Antibody replacements against a nuclear transport factor 2 family protein

This site posed a problem of mixed chemistry: acidic side chains, arginines, exposed backbone and a small nonpolar patch all lay within one antibody footprint. A binder had to cover the nonpolar surface while compensating any polar groups it took out of water. The target was a nuclear transport factor 2 family protein from Actinomycetospora, and the binder was an antibody Fv.

Target sequence: MSTTVTEHPNVTALLEAFAALGEGDVGPSEALMTEDFVVVNHDNGAGDRHLVEGRDAFLGFLAGWAEFFEGTWAQRPLGIFGDDDHLVMLVHETGRRGDAVFDNRAVYVIEVRDGRWIRMDTYDRDREANAAFWDQVGVSGPPR

Starting Fv: VH: EVQLVQSGAEVKKPGASVKVSCKASGYRRRDFIIHWVRQAPGQGLEWMGRILLGSGITNYAQKFQGRVTMTRDTSISTAYMELSRLRSDDTAVYYCARLISGYWGQGTLVTVSS VL: QSVLTQPPSVSEAPRQRVTISCSGSSSNFEDMDVHWYQQLPGKAPKLLIYYDNFRAAGVSDRFSGSKSGTSASLAISGLQSEDEADYYCAATGGFPVIVVFGGGTKLTVL

Predicted starting complex, target first:
Amino acid sequence: MSTTVTEHPNVTALLEAFAALGEGDVGPSEALMTEDFVVVNHDNGAGDRHLVEGRDAFLGFLAGWAEFFEGTWAQRPLGIFGDDDHLVMLVHETGRRGDAVFDNRAVYVIEVRDGRWIRMDTYDRDREANAAFWDQVGVSGPPR
Amino acid sequence: EVQLVQSGAEVKKPGASVKVSCKASGYRRRDFIIHWVRQAPGQGLEWMGRILLGSGITNYAQKFQGRVTMTRDTSISTAYMELSRLRSDDTAVYYCARLISGYWGQGTLVTVSS
Amino acid sequence: QSVLTQPPSVSEAPRQRVTISCSGSSSNFEDMDVHWYQQLPGKAPKLLIYYDNFRAAGVSDRFSGSKSGTSASLAISGLQSEDEADYYCAATGGFPVIVVFGGGTKLTVL
């Protein structure tokens, strides 16, 4: 893909936060989230949606990802689009735990107010494959 | 903002070990990735490995497996890279870096000579 | 194990455009992310492009990146004398975690 990424400030901020997060630094993301930030991971083949209420709760959710995936967790932005009120990010996510391989494409939709993130909804491409991964590793989602 | 500050230059004899430090400042994060990359005189960049500072998880390039050890001290936000059984072709500038975020230390020259 | 191939040098006149290639020989190159760095003499590298085509903060829009198949490219338009530097591609990803640098390309502005 040779498309120029963006000029909108909200898109630039997301890209920079995502790059920092890819190297384990949640600081830029934390600065952009409102205290009452909400994350909803929609039904991805496990039959349940996952709700995380609050910035601190979500940061806690992220804290164990590297250890759970044994240092292999990676997220790659495939495209970022947005304006004053919304951001959409196409993401390729991968990780391994033991012999189990997680390989997922997702859409993240972020609601923005005054440059800050108030809500994120995530939607996975292949619900059956994701459910199979979580069954294989014996949990219903990434650890908290 | 984010800065990576490395220890000073070292001169070593073949067979010795060297330990380079990299202090990360400006972070509010408990677990973050530091890469180690070296560059021999007149040569290109060579990845040595990486460490997650909070958990201590490491991954090493195959070339350095068995000779490199990466550690950290979380209380002072400092990563360390130790290279053992040095030889003359280990003479290089050693960088710590966050590759995707674009933060590089100033580099540490390690000279290995008899 | 993986190798990224860059031309050793490229040159072009001021105000023109140059492209620097980065070719992967690994079967999984398409699934890796490519980043580009500029290195001035005696300095640490500076990130220009990450995740194939996103510009780093403060980097001029004269720099752009692309990736297709087994090849990635850095393009520099409106060449200026201060663009003379070494340029490196790097690819990241895989299991176990892998980072590979290209051999570097010296850009001369004639």
């Amino acid at each position: 893909m040779s498309t120029t990424v963006t000029e909108h400030p909200n898109v630039t901020a997301l890209l920079e936060a995502f790059a920092a997060l890819g190297e384990g630094d949640v600081g830029p993301s934390e600065a952009l989230m409102t205290e009452d930030f909400v994350v909803v991971n929609h039904d991805n083949g496990a039959g349940d949606r996952h709700l995380v209420e609050g910035r601190d709760a979500f940061l806690g959710f992220l804290a164990g990802w590297a250890e759970f995936f044994e240092g292999t967790w990676a997220q790659r932005p495939l495209g970022i689009f947005g304006d004053d009120d919304h951001l959409v990010m196409l993401v390729h996510e991968t990780g391994r735990r033991g012999d189990a391989v997680f390989d997922n494409r997702a859409v993240y939709v972020i609601e923005v107010r005054d440059g800050r993130w108030i809500r994120m909804d995530t939607y996975d491409r292949d619900r059956e494959a994701n459910a199979a991964f979580w069954d294989q590793v014996g949990v219903s989602g990434p650890p908290r | 903002e984010v800065q990576l500050v490395q220890s000073g230059a070292e001169v070593k004899k073949p067979g010795a070990s060297v330990k380079v430090s990299c202090k990360a400042s400006g972070y509010r994060r408990r677990d973050f990735i530091i890469h180690w990359v070296r560059q021999a005189p007149g040569q290109g960049l060579e990845w040595m490995g990486r460490i997650l500072l909070g958990s201590g998880i490491t991954n090493y390039a195959q070339k350095f497996q068995g000779r490199v050890t990466m550690t950290r001290d979380t209380s002072i936000s400092t990563a360390y890279m130790e290279l053992s059984r040095l030889r003359s072709d280990d003479t290089a500038v050693y960088y710590c870096a966050r590759l995707i975020s674009g933060y590089w230390g100033q580099g540490t020259l390690v000279t290995v000579s008899s | 194990q993986s190798v990224l191939t860059q031309p050793p040098s490229v040159s072009e006149a001021p105000r023109q455009r140059v492209t620097i290639s980065c070719s992967g020989s690994s079967s999984n190159f398409e699934d890796m992310d490519v980043h580009w760095y500029q290195q001035l003499p005696g300095k640490a590298p500076k990130l220009l492009i990450y995740y194939d085509n996103f510009r780093a903060a403060g980097v001029s829009d004269r720099f752009s990146g692309s990736k297709s198949g087994t090849s990635a490219s850095l393009a520099i338009s409106g060449l200026q004398s201060e663009d003379e530097a070494d340029y490196y591609c790097a690819a990241t990803g895989g299991f176990p975690v892998i980072v590979v640098f290209g051999g570097g390309t010296k850009l001369t502005v004639l």

All structures were predicted, and the effect of each change was computed rather than measured. Numbering runs sequentially along each chain; binder residues are marked VH or VL, and unmarked residues belong to the target. Each variant was made from, and compared with, the best design so far, called the parent sequence.

1. VH F32I replaced a ring lying against Gly24, and VL F54Y added a hydroxyl to one touching Leu15, Pro77 and Ile80. The variant was a better predicted binder and became the parent sequence. VH Ile32 only grazed the target, while VL Tyr54 met Val5 and Leu15 and hydrogen-bonded to the Ile80 backbone. Combining nonpolar contact with a polar anchor may have helped, although neither replacement was tested alone.

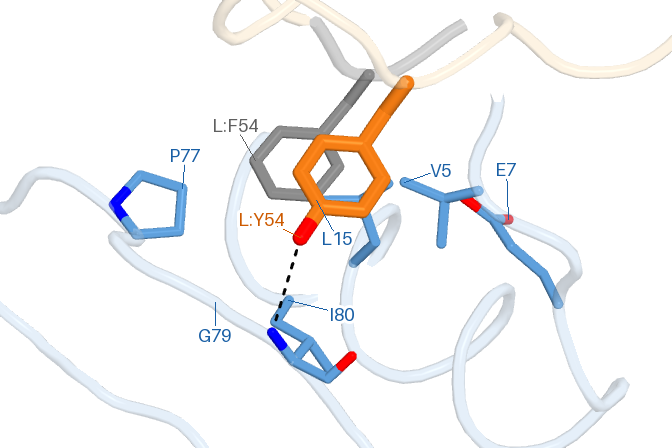
VL F54Y near Val5, Leu15 and Ile80, with the old side chain gray, the new one orange and target residues blue. The close-ups each come from a single predicted structure, whose polar contacts are dashed; the text follows the consensus of the predictions, so the two can differ.

2. VH I33L and VH L99N changed two residues whose backbones hydrogen-bonded to Glu23, with VH Ile33 also resting against it. This was a far poorer predicted binder. It could not be placed reliably on the target, so no contacts explain the loss. Possibly the original side chains held their backbones in position around Glu23.

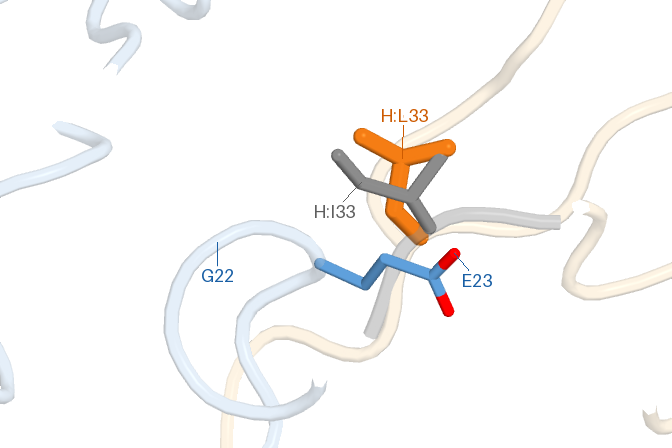
VH I33L beside Gly22 and Glu23.

3. VL N53P altered a residue brushing Ser2, Thr3 and Val5, while VL Y54D removed the ring spanning Val5, Leu15 and Ile80. A poorer predicted binder resulted. VL Pro53 made no stable contact, and VL Asp54 kept only Leu15. A carboxylate probably suited this nonpolar patch badly, though proline may also have strained the loop.

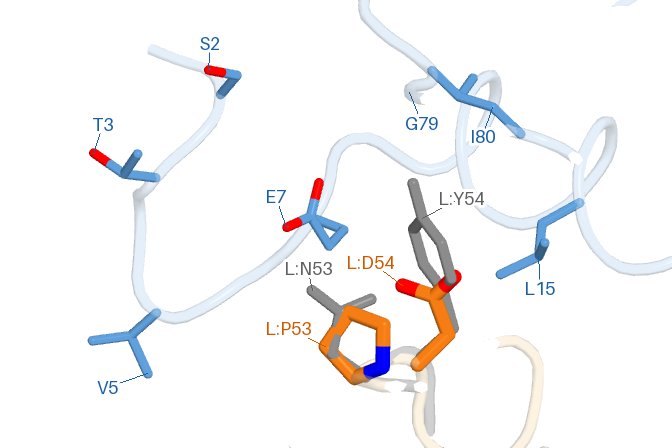
VL N53P and Y54D near Thr3, Val5, Leu15 and Ile80.

4. VH R28T removed an arginine that lay along Val26 and Gly27 and formed a salt bridge with Glu30; VL P96E replaced a proline with no lasting target contact. The pair gave a better predicted binder and was carried forward. VH Thr28 retained Gly27 and a backbone hydrogen bond to Asp25, while VL Phe95 shifted from Thr72 and Arg96 onto His92, Thr94 and Asp103. Removing the neighbouring proline may have let that ring settle against the strands.

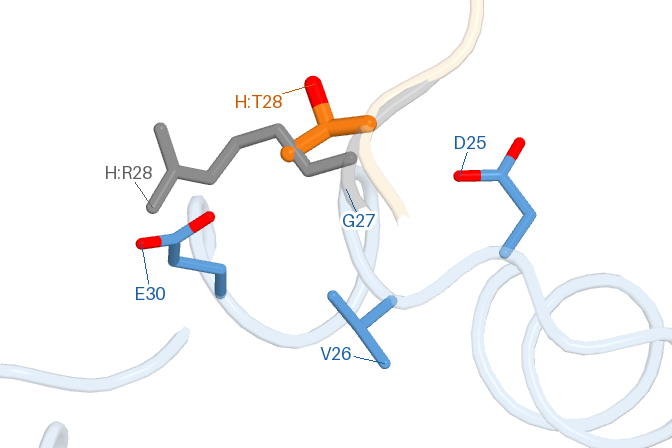
VH R28T beside Asp25, Val26, Gly27 and Glu30.

5. VL D33N neutralized a salt-bridge partner of Arg76, and VL E96A changed a residue without steady contact. The variant was a poorer predicted binder. VL Asn33 still touched Arg76, but the salt bridge passed to VL Asp31. That exchange may not have made up for the lost charge beside the arginine.

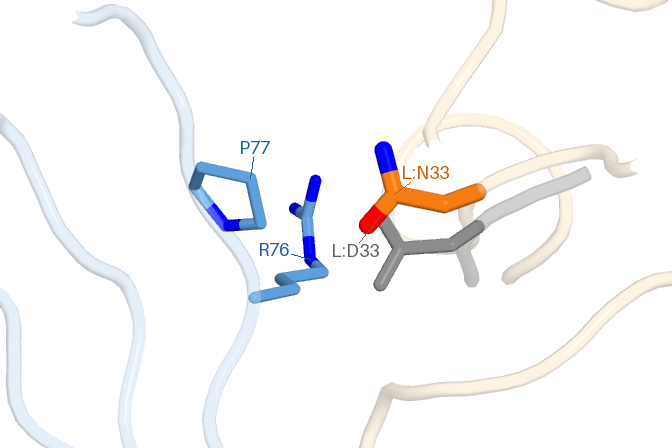
VL D33N beside Arg76 and Pro77.

6. VL F95Y modified the ring covering His92, Thr94, Val101 and Asp103, while VL E96I replaced its noncontacting neighbour. Together they made a poorer predicted binder. VL Tyr95 kept Thr94 and Val101 and gained a backbone hydrogen bond to Thr94, but lost His92 and Asp103. The hydroxyl may have displaced the ring; VL Ile96 stayed off the target.

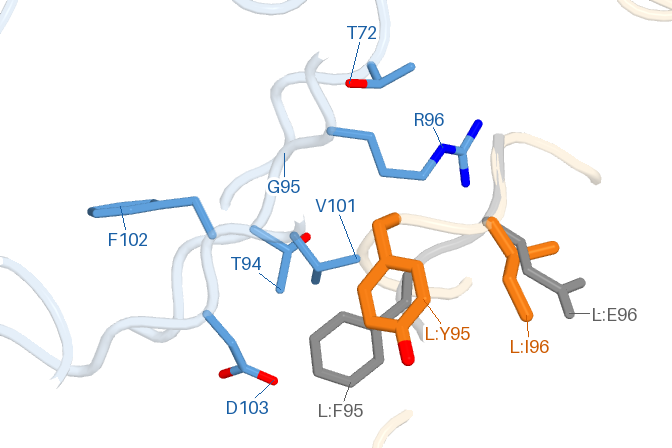
VL F95Y and E96I near Thr94, Val101 and Asp103.

7. VH L52F enlarged a residue just reaching Gly71, and VL Y51M replaced a ring contacting Leu15, Phe18, Ala19 and Pro77. The result was a much poorer predicted binder. VH Phe52 sat against Gly71, but VL Met51 reached only Ala19 and Pro77. The VL Asp33 salt bridge and VL Tyr54 hydrogen bond also disappeared, suggesting that VL Tyr51 had helped seat the surrounding loops.

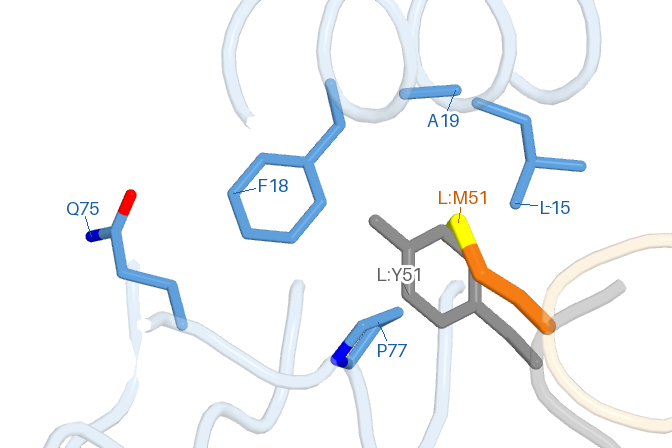
VL Y51M among Leu15, Phe18, Ala19 and Pro77.

8. VH I33N made a Glu23 contact polar, and VL Y54W enlarged the residue touching Leu15 and bonding to Ile80. This variant proved a far poorer predicted binder. VH Asn33 preserved the Glu23 contacts, while VL Trp54 covered Val5, Val11, Leu15 and Ile80 without the hydrogen bond. The contacts hardly explain so large a drop; the bulkier ring or the loss of isoleucine's nonpolar support could have contributed.

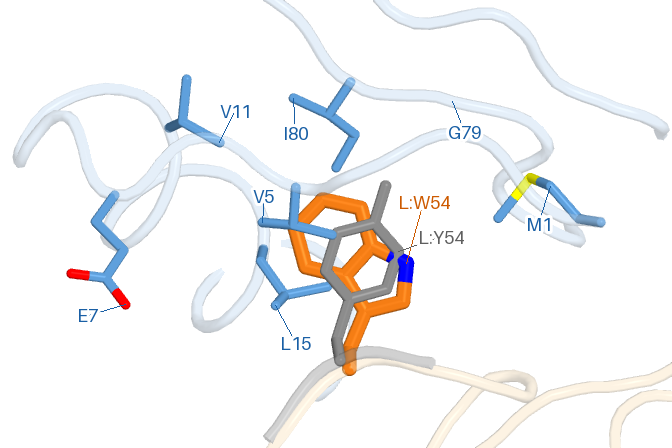
VL Y54W near Val5, Val11, Leu15 and Ile80.

9. VL D31Y removed an aspartate that paired with Arg105 and made a backbone hydrogen bond to Arg76. VL Y51L removed the ring over Leu15, Phe18, Ala19 and Pro77. A far poorer predicted binder emerged, with no dependable binding geometry. Losing a charge pair and a broad aromatic contact together was a plausible cause, but there were no contacts to check.

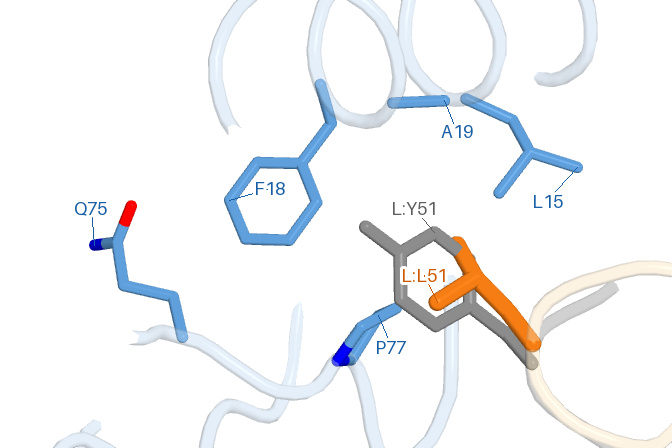
VL Y51L near Leu15, Phe18, Ala19 and Pro77.

10. VH L52G deleted the side chain grazing Gly71, and VL D31N neutralized the partner of Arg105. This was a poorer predicted binder than the parent sequence. VL Asn31 kept the backbone bond to Arg76 but lost the salt bridge, and VH Gly52 lost contact. The missing charge or glycine's added flexibility could have been responsible.

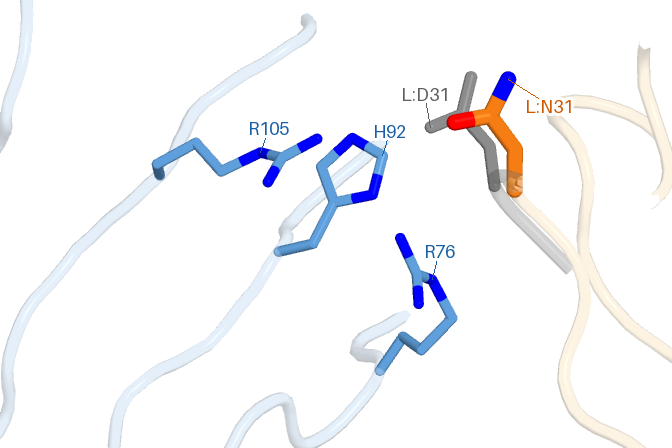
VL D31N beside Arg76, His92 and Arg105.

11. VH Y27P removed a ring resting on Asp25, VH D31F replaced a residue skimming Glu23 and Gly24, and VL D31E lengthened the acid engaging Arg76 and Arg105. The combination was a much poorer predicted binder. VH Phe31 found Ala63, but VH Pro27 left the target and VL Glu31 lost both polar interactions. Keeping the charge apparently did not preserve the geometry, though any of the replacements could have hurt.

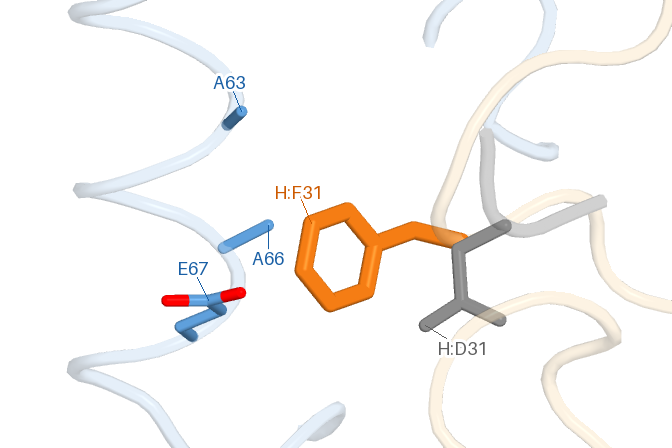
VH D31F near Ala63, Ala66 and Glu67.

12. VH R29S and VH D31N changed residues in faint contact around Gly24, while VH S101T added a methyl group to a hydrogen-bond partner of Glu23. The variant was a better predicted binder and became the parent sequence. VH Ser29 hydrogen-bonded to Asp25 and the Val26 backbone, VH Thr101 kept its Glu23 bonds while adding Ala19 and Ala20, and VH Asn31 remained peripheral. The close fit of these small hydroxyl residues probably outweighed two losses: the VH Arg98 salt bridge to Asp25 and the VL Tyr54 bond to Ile80.

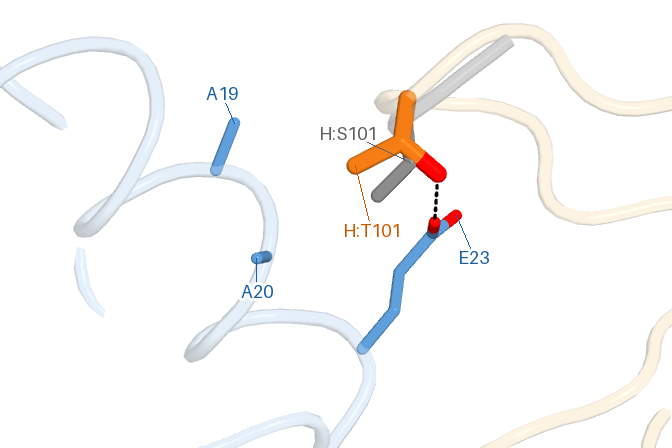
VH S101T beside Ala19, Ala20 and Glu23.

13. VH L52I reshaped the side chain brushing Gly71, and VL N53Q lengthened one with no stable contact. The result was a comparable predicted binder, so the parent sequence stayed. Neither residue gained contacts, consistent with conservative changes being tolerated at the rim.

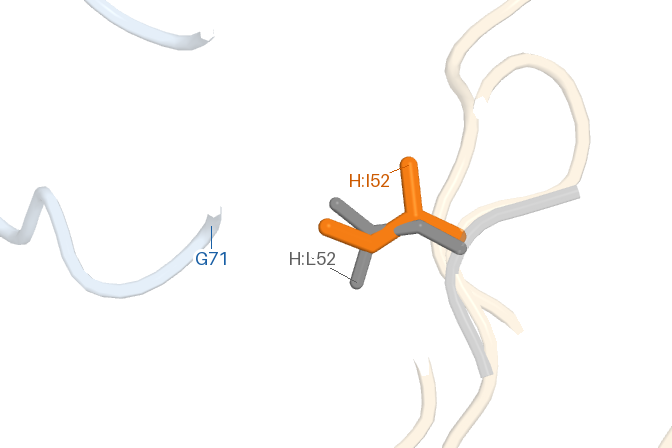
VH L52I beside Gly71.

14. VL Y54L replaced the ring on Leu15, and VL R55Q neutralized a residue lightly touching Thr4 and Val5. This produced a far poorer predicted binder. VL Leu54 contacted Thr3, Val5 and Leu15, while VL Gln55 drifted out of contact. Those changes leave the size of the loss unexplained, although ring shape or the arginine's charge may have mattered.

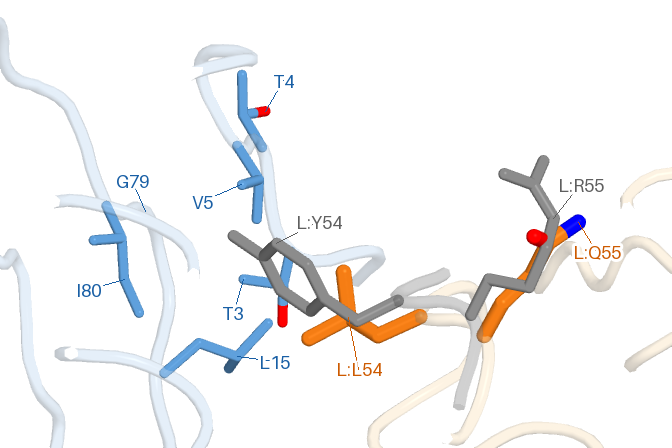
VL Y54L and R55Q near Thr3, Thr4, Val5 and Leu15.

15. VH Y27H changed the ring on Asp25, VH T101Y enlarged the residue meeting Ala19, Ala20 and Glu23, and VL F95Y altered the ring on His92, Thr94 and Asp103. The variant was a poorer predicted binder. VH His27 scarcely reached Asp25, and VH Tyr101 lost the side-chain bond to Glu23, probably because its hydroxyl sat too far out. VL Tyr95 hydrogen-bonded to Asp103 but again gave up His92, another possible cost.

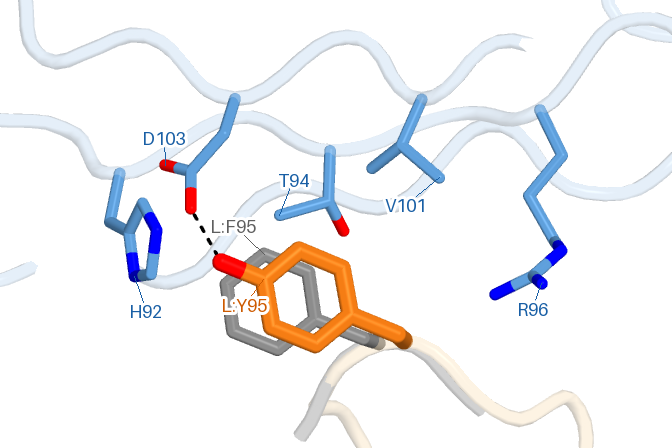
VL F95Y near His92, Thr94, Val101 and Asp103.

16. VH Y27H, at the Asp25 contact, was combined with VH R50Y, at a hydrogen bond to the Gly71 backbone, and VL Y54S, at the Leu15 contact. They yielded a poorer predicted binder. VH Tyr50 bonded to the backbones of Glu70 and Gly71, and VL Ser54 still met Leu15, but VH His27 only skimmed Asp25. Shrinking two tyrosines may have cost more than the new bond supplied.

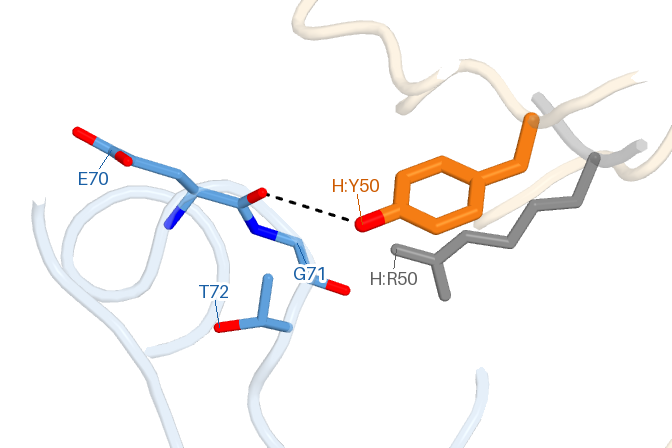
VH R50Y beside Glu70, Gly71 and Thr72.

Variant 12 was the best overall, a far better predicted binder than the start, with a confidently modelled interface. It carried VH R28T, R29S, D31N, F32I and S101T, plus VL F54Y and P96E.

Final Fv: VH: EVQLVQSGAEVKKPGASVKVSCKASGYTSRNIIIHWVRQAPGQGLEWMGRILLGSGITNYAQKFQGRVTMTRDTSISTAYMELSRLRSDDTAVYYCARLITGYWGQGTLVTVSS VL: QSVLTQPPSVSEAPRQRVTISCSGSSSNFEDMDVHWYQQLPGKAPKLLIYYDNYRAAGVSDRFSGSKSGTSASLAISGLQSEDEADYYCAATGGFEVIVVFGGGTKLTVL

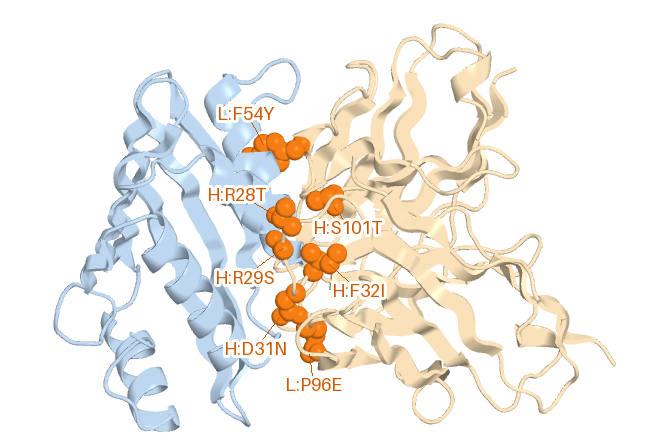
The final complex, with the target pale blue, the binder pale orange and side chains that differ from the start as orange spheres.

Because replacements always came in groups, the preferences at single positions remain inferences. The predictions favored enclosing Glu23 with hydrogen bonds from VH Ile33 and VH Arg98 through Thr101, many involving backbone, while keeping VH 33 and 99 nonpolar. They favored small hydroxyl side chains at VH 28, 29 and 101, and VH Tyr27 against Asp25. On VL, they favored aspartates at 31 and 33 near Arg76, tyrosines at 51 and 54 over the patch around Leu15 and Ala19, and phenylalanine at 95 against the strands, followed by glutamate at 96. The changes to avoid were those seen in poorer predicted binders: neutralizing either VL aspartate, lengthening VL Asp31, exchanging those tyrosines for smaller, aliphatic or bulkier residues, and putting tyrosine at VL 95 or VH 101.